The target is an HTH araC/xylS-type domain-containing protein from Paenibacillus.

Target sequence: MMVTTTLETEVENRGQIKLTGKHQQIVDTMLRHINQHYMEPNLSVETLVDITGLSTNYVRRVFKAATSQSFSEYTARLRFQKVKELLTETDLPAVRIGERVGFINSSYFYVSFKKFTGKTPDLYRKHYKEATN

Starting nanobody, numbered sequentially along the chain: QVQLVESGGGSVQPGESLRLSCQASGRTYNIYILAWYRQAPGKQRELVARISVLGFKVYGDSAWGRFTISRDNTRNTVYLQMTSLNVEDTAVYYCNGREFDLETLGDPEEYWGRGTQVTVSS

A model of the two together, with the target as the first chain:
């Protein structure tokens, strides 16, 4: 989506905190892309650089400022929410689920999921199924 | 140049609630991330929650499910609503702000409040 931006001077009485319209548009573009592609293992900051045409440092800084998270943190959160869904809605093995949501390294997937949820994937599934019976 | 002032701390009993507030003043227009940290006696300071200018929230492990962070950008204020408090929540709670200079891309600057004491005891 292309938005024509007219720069307007805003009076920042009381030191009001606000992103500019330009930065908001950049963030929206990045978030839309991540939300559409987070299950792809090759999604990276470089793909955001490609779609925005901005430097890597600028992309990282704007994303962190706007979301309070790094690209990696944000992407991992999306992936782990999807893992929780697949663990409870399917009988797919956990290693298959990790691969499906974009994790290349199986060991990293298991360790990180446990940090995210407090449980291994298999234990998460078991506790969920016991709680819903 | 930026000052953060916490309020709302105090003593409560287990199971009760408290709402902390932090007011940012000065040159605040680039303080894109506001956060609460806490430090209990003998422990390291830990993240409780942070919130971006757009409302994205990240919670620390101890806060998840019981605490809610929010912000009012027109008042430059961040809040921490704490519920179901227990003795392990006893700590000094610090407001933190991160300034981002998106033109120079220098490292973000951090600002800290002086903290507000929260004590949970029977």
């Amino acid at each position: 989506m292309m938005v024509t931006t007219t720069l307007e001077t805003e009076v920042e009485n009381r030191g009001q905190i606000k992103l500019t319209g330009k930065h908001q548009q950049i963030v929206d573009t990045m978030l839309r892309h991540i939300n559409q592609h987070y299950m792809e293992p090759n999604l990276s900051v470089e793909t955001l650089v490609d779609i925005t045409g901005l430097s890597t440092n600028y992309v990282r800084r704007v994303f962190k400022a706007a979301t309070s998270q790094s690209f990696s943190e944000y992407t991992a959160r999306l992936r782990f929410q999807k893992v929780k869904e697949l663990l409870t809605e399917t009988d797919l093995p956990a290693v298959r689920i990790g691969e499906r949501v974009g994790f290349i390294n199986s060991s990293y997937f298991y360790v990180s999921f446990k940090k995210f949820t407090g449980k291994t994937p298999d234990l998460y599934r078991k506790h969920y199924k016991e709680a819903t019976n | 140049q930026v000052q953060l002032v916490e309020s709302g701390g105090g003593s409560v009993q287990p199971g009760e609630s408290l709402r902390l507030s932090c007011q940012a003043s000065g040159r605040t227009y680039n303080i894109y991330i506001l956060a609460w940290y806490r430090q209990a006696p003998g422990k390291q300071r830990e993240l409780v929650a942070r919130i971006s200018v757009l409302g994205f929230k990240v919670y620390g492990d101890s806060a998840w499910g019981r605490f809610t962070i929010s912000r009012d950008n027109t008042r430059n204020t961040v809040y921490l609503q704490m519920t179901s408090l227990n003795v392990e929540d006893t700590a000094v709670y610090y407001c933190n702000g991160r300034e981002f200079d998106l033109e120079t891309l220098g490292d973000p600057e951090e600002y800290w409040g002086r903290g507000t004491q929260v004590t949970v005891s029977s």

All structures and binding effects described here are computed predictions, not measurements.

What does F56L, in the binder's CDR2, do to binding? Predicted affinity falls sharply, and the starting sequence remains the working design. The F56 ring lies against target L31, T67 and Y74, whereas the mutant cannot be placed reliably on the target. Leucine is also hydrophobic, so this patch probably needs the size or flat face of the ring.

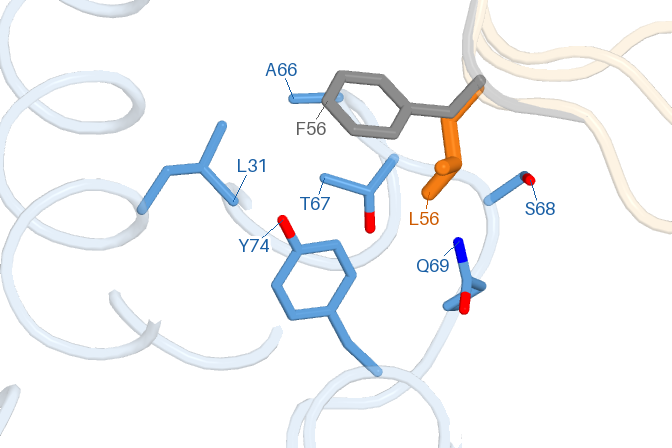
F56L is overlaid on the earlier pose near target L31, T67 and Y74, with the old side chain gray, the new one orange and target residues blue. Dashes in these pictures mark polar contacts in a single prediction; the text follows the consensus of the predictions, so the two can differ.

How does the binder respond to Y32V, V53F and F100I, one substitution in each CDR? It is far less likely to bind, by the model, and the mutant is dropped. Binder Y32 normally meets target L19 and A65, binder V53 meets target I17, K18 and L19, and binder F100 meets target R61, K64 and A65. The mutant has no dependable pose. A gap at 32 or crowding at 53 is plausible, but the effects cannot be separated.

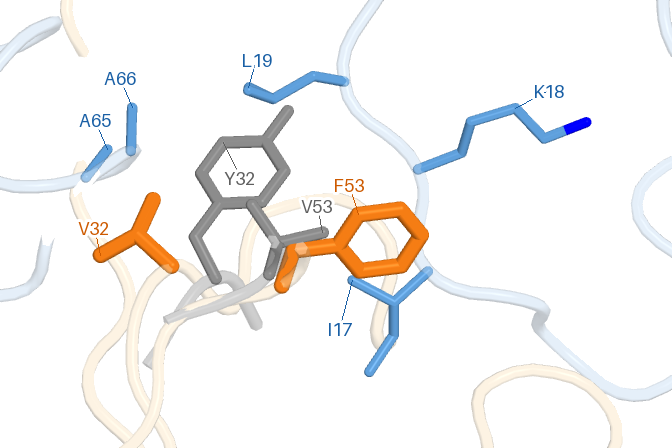
V53F and Y32V are overlaid on the earlier pose beside target I17, K18, L19 and A65.

What follows from P108D in CDR3? Predicted affinity rises, and D108 enters the working design. Proline rested against target R61, and aspartate forms a salt bridge with it. Binder F100 loses its own contact with that arginine, but pairing opposite charges appears to outweigh the loss.

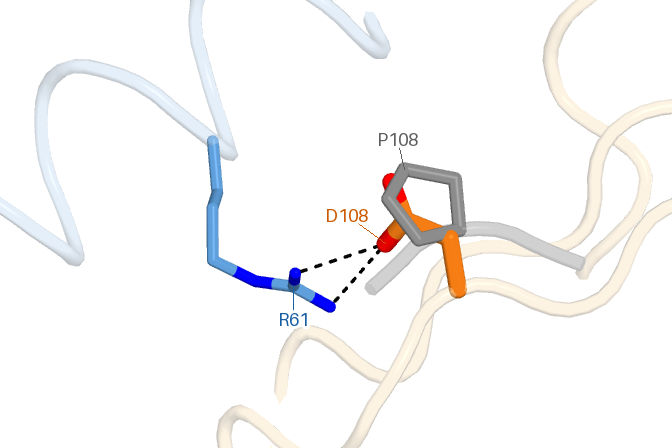
P108D is shown with target R61.

What happens with T28G, F56D, F100Y and L102V, spread over the three CDRs? Predicted affinity decreases greatly, so none is kept. Beforehand, binder T28 touches target I17, while binder F100 and L102 together cover target H23, R61, V62, K64 and A65. No trustworthy pose emerges afterward. Putting a charge where binder F56 met target V3, T5, L31, T67 and Y74 is a likely cause, although the other substitutions may contribute.

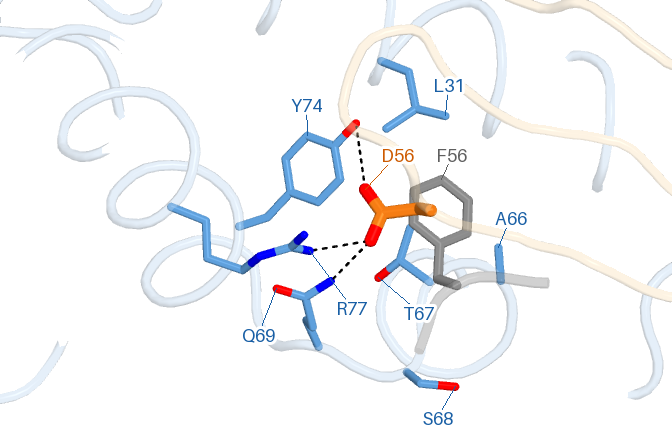
F56D is shown among target L31, T67, Y74 and R77.

Does combining Y29E in CDR1 with F100I and L105D in CDR3 alter binding? Predicted affinity stays about the same, and the working design stands. Binder I100 lies against target K64 and A65, as the ring did, and reaches target R61. Binder position 29 loosens its contact with target G15, and position 105 leaves target Y58 to graze N57. Elsewhere, binder D108 gains a salt bridge with target K64, so gains and losses may cancel.

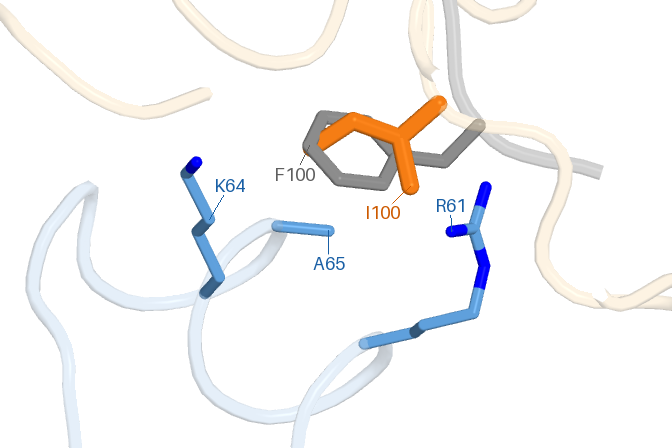
F100I is shown beside target R61, K64 and A65.

What about T28I and Y29E in CDR1, with E103D in CDR3? This mutant is predicted to improve binding, and all three substitutions carry forward. Binder I28 keeps threonine's contact with target I17 and adds G15. Binder E29 makes a hydrogen bond to target K18, backbone to backbone, while position 103 still only brushes target H23. A closer fit of CDR1 along the target loop may explain the gain, even though binder N76 loses its packing against target I17. No single substitution can be credited.

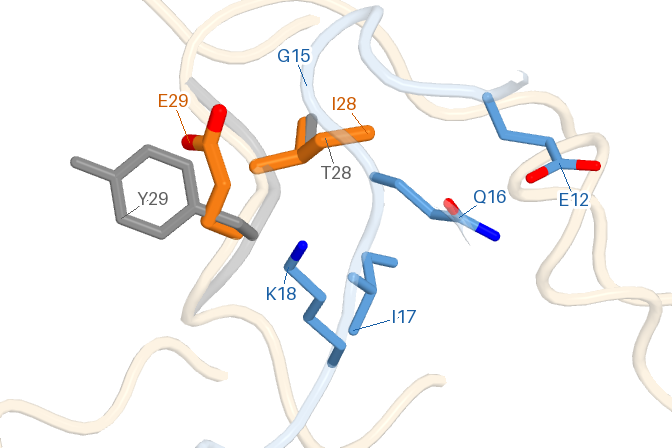
Y29E and T28I are shown along target G15, Q16, I17 and K18.

What does F100I do by itself? Predicted affinity is essentially unchanged, so F100 stays in the working design. Both side chains contact target R61, K64 and A65, which suggests that an aromatic ring is unnecessary here. Binder D108 again gains a salt bridge with target K64, while a backbone hydrogen bond between binder F56 and target S68 disappears.

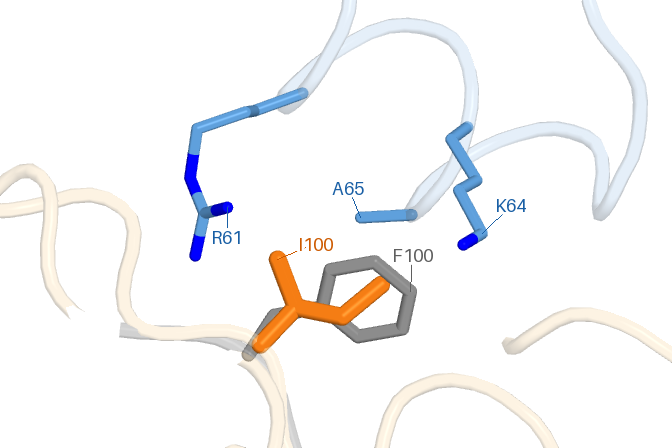
The single substitution F100I is shown against target R61, K64 and A65.

How do Y32F and L34G in CDR1 fare alongside L102T in CDR3? They are predicted to impair binding severely and are discarded. The model finds no reliable arrangement for this complex. Binder position 32 loses its hydroxyl near target L19 and A65, and position 102 becomes smaller and more polar where leucine met target H23, R61, V62 and A65. Binder L34 hardly reaches the target, but glycine there might destabilize the nanobody itself. Any of these could matter.

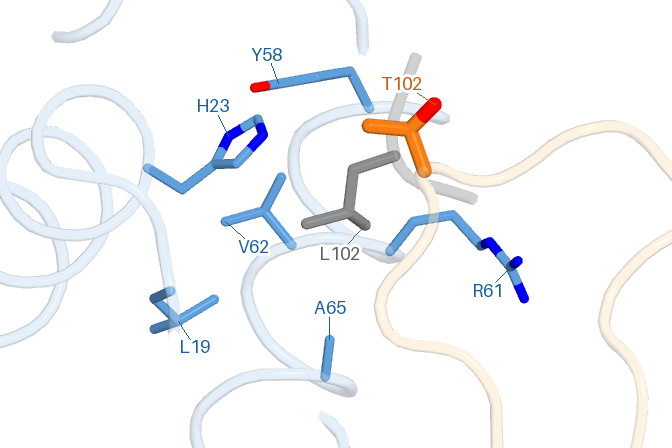
L102T is overlaid on the earlier pose among target H23, R61, V62 and A65.

What is the effect of Y32K in CDR1 with L102E and G106A in CDR3? Predicted affinity falls steeply, leaving the working design as it is. Binder Y32 and L102 both lie against target A65, with target L19 and V62 as respective further partners, and charges probably suit these nonpolar surroundings poorly. Alanine might also disturb the backbone hydrogen bond from binder G106 to target R61. Without a credible pose, these explanations remain inferences.

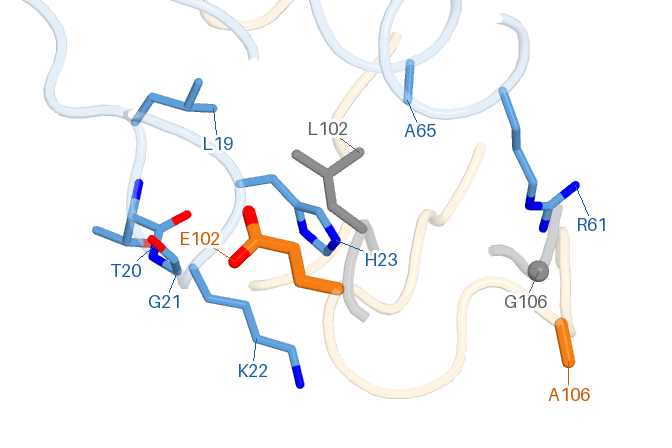
L102E and G106A are shown near target L19, H23, R61 and A65.

Does G106K alone make a difference? The mutant is about as likely to bind, by the model, and is not adopted. Lysine preserves the hydrogen bond to target R61, which uses the binder's backbone, and binder N76 regains its packing against target I17. This CDR3 position evidently does not require glycine.

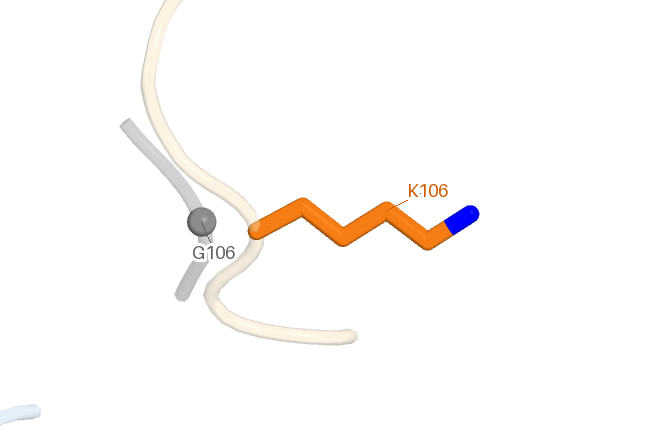
G106K is shown with no target residue close enough to be drawn.

What comes of F100I, L105D and D107P together in CDR3? Predicted affinity holds roughly steady, and the working design is retained. Binder I100 now packs only against target A65. Binder D105 exchanges leucine's packing against target Y58 and R61 for a hydrogen bond to target N57, and position 107 had little contact to lose. The new polar contacts, including a backbone hydrogen bond from binder D101 to target R61, may offset the reduced packing.

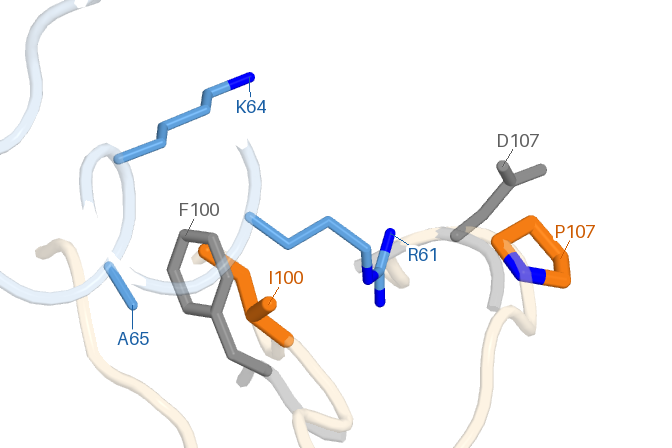
F100I and D107P are shown with target R61, K64 and A65.

How does CDR3 perform with F100I, L102I, L105D and G106K? Predicted affinity increases, and this mutant becomes the working design. Binder I102 keeps leucine's contacts with target H23, V62 and A65 and adds Y58. Target R61 now has a salt bridge with binder D105 and hydrogen bonds with the backbones of binder D101, I102 and T104. Binder I100 rests on target K64 and A65, while binder K106 makes no lasting contact.

The loop seems to settle more favorably around the arginine. Only L102I is new, the others having appeared in mutants with little effect, but it is not tested alone and the gain may depend on the combination.

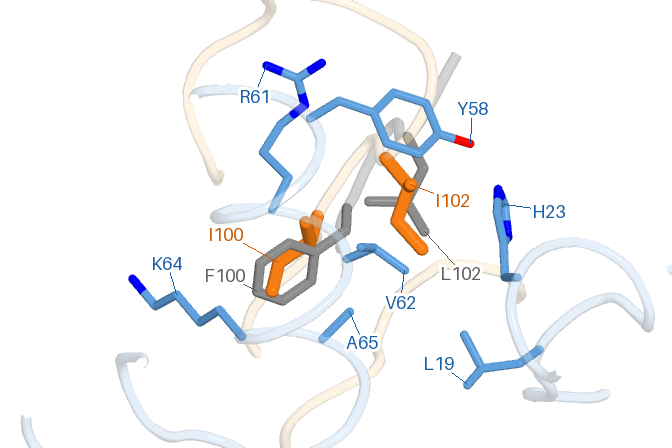
L102I and F100I are shown among target H23, Y58, R61, V62, K64 and A65.

What do L34F, R50I and R98E, one in each CDR, do together? Binding is less likely, by the model, and they are left out. Binder E98 replaces a like-charge encounter with target K64 by a salt bridge, and binder F34 reaches target I17. However, binder I50 gives up arginine's salt bridge with target E73 and its hydrogen bond to the backbone of target S68. Binder N76 also loses a hydrogen bond to target I17. These losses probably outweigh the new contacts.

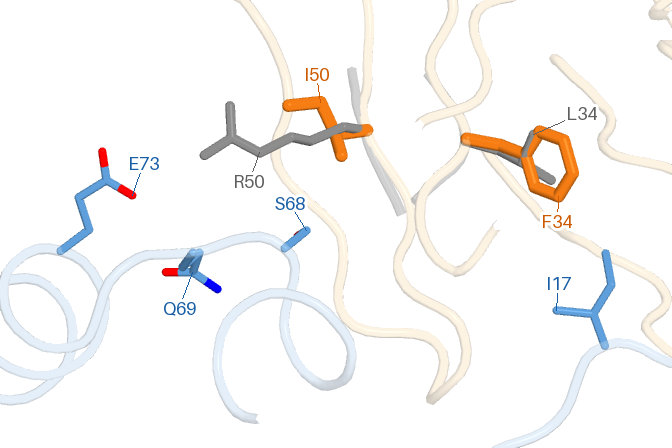
R50I and L34F are shown with target I17, S68 and E73.

Where do R27K in CDR1, I51M and V58L in CDR2, and D103P in CDR3 lead? Predicted affinity decreases by a large margin, and the mutant is set aside. Binder positions 27 and 51 have little or no target contact, and L58 adds target R77 to valine's contact with Q69. Proline removes the hydrogen bonds from binder D103 to target H23 and Y58. Target R61 also loses its bonds to binder I102 and D105, pairing with binder K106 and D108 instead. Proline may be reshaping CDR3, though its effect is not isolated.

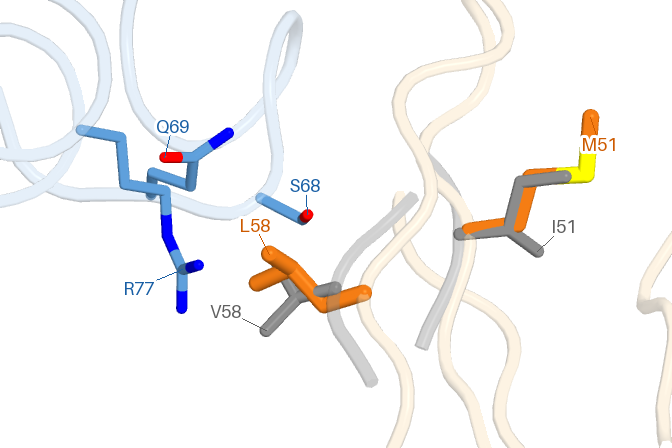
V58L and I51M are shown near target S68, Q69 and R77.

What results from I31V in CDR1, S52A and L54I in CDR2, and R98H in CDR3? The set is predicted to impair binding and is not carried forward. Binder A52 still lies against target T67 and S68 but lacks the hydroxyl that bonded to the backbone of target A66. Binder positions 31 and 54 keep their partners, and H98 only grazes target K64. The missing hydrogen bond is the most visible explanation, but it is not proven.

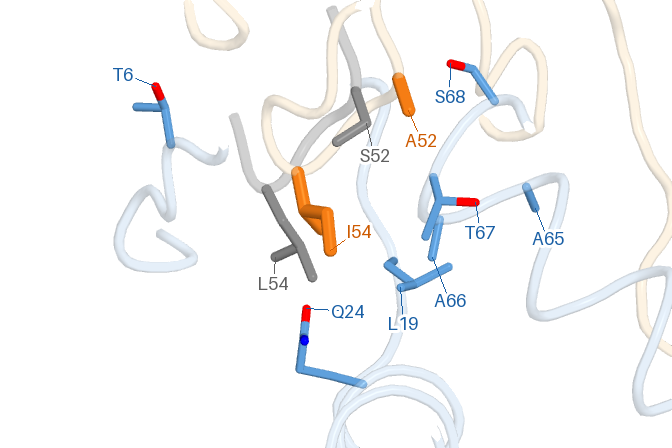
S52A and L54I are shown beside target L19, A66, T67 and S68.

How does I100L in CDR3 affect binding? Predicted affinity falls, so isoleucine stays. Both isomers sit against target K64 and A65, and the contacts do not explain the difference.

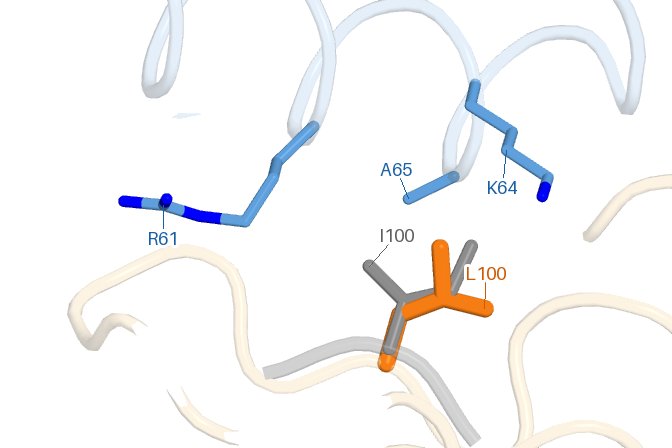
I100L is shown next to target R61, K64 and A65.

The best design overall carries T28I, Y29E, F100I, L102I, E103D, L105D, G106K and P108D. Its predicted affinity is far higher than that of the starting nanobody, and its interface is modelled with confidence.

Final sequence: QVQLVESGGGSVQPGESLRLSCQASGRIENIYILAWYRQAPGKQRELVARISVLGFKVYGDSAWGRFTISRDNTRNTVYLQMTSLNVEDTAVYYCNGREIDIDTDKDDEEYWGRGTQVTVSS

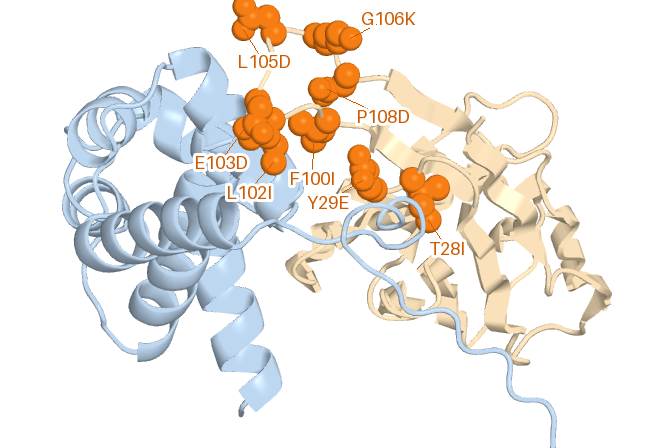
The whole final complex is shown with the target pale blue, the binder pale orange and the side chains that differ from the start as orange spheres.

Against this target, the predictions favor a binder that combines hydrophobic packing with well-placed polar groups. In CDR2, that means the F56 ring against target L31, T67 and Y74, where even leucine is very costly. Evidence from combined substitutions also supports binder R50 for target E73 and S68, and the binder S52 hydroxyl for the backbone of target A66. Binder I28, Y32, V53 and L54 cover the target loop from G15 to L19, while framework N76 bonds to its backbone.

In CDR3, the predictions favor hydrophobic side chains at 100 and 102, with isoleucine at both in the best design. Phenylalanine does about as well at 100 in an earlier background, but leucine does worse than isoleucine. Aspartates supply the polar contacts: binder D103 to target H23 and Y58, binder D105 to target R61, and binder D108, in the final pose, to target K64.

The models disfavor mutants that put charges at binder 32, 56 or 102, shrink 32 or 102, enlarge 53, remove the polar groups at 50 or 52, or place proline at 103. Because those substitutions came in groups, each is a warning and not an isolated effect.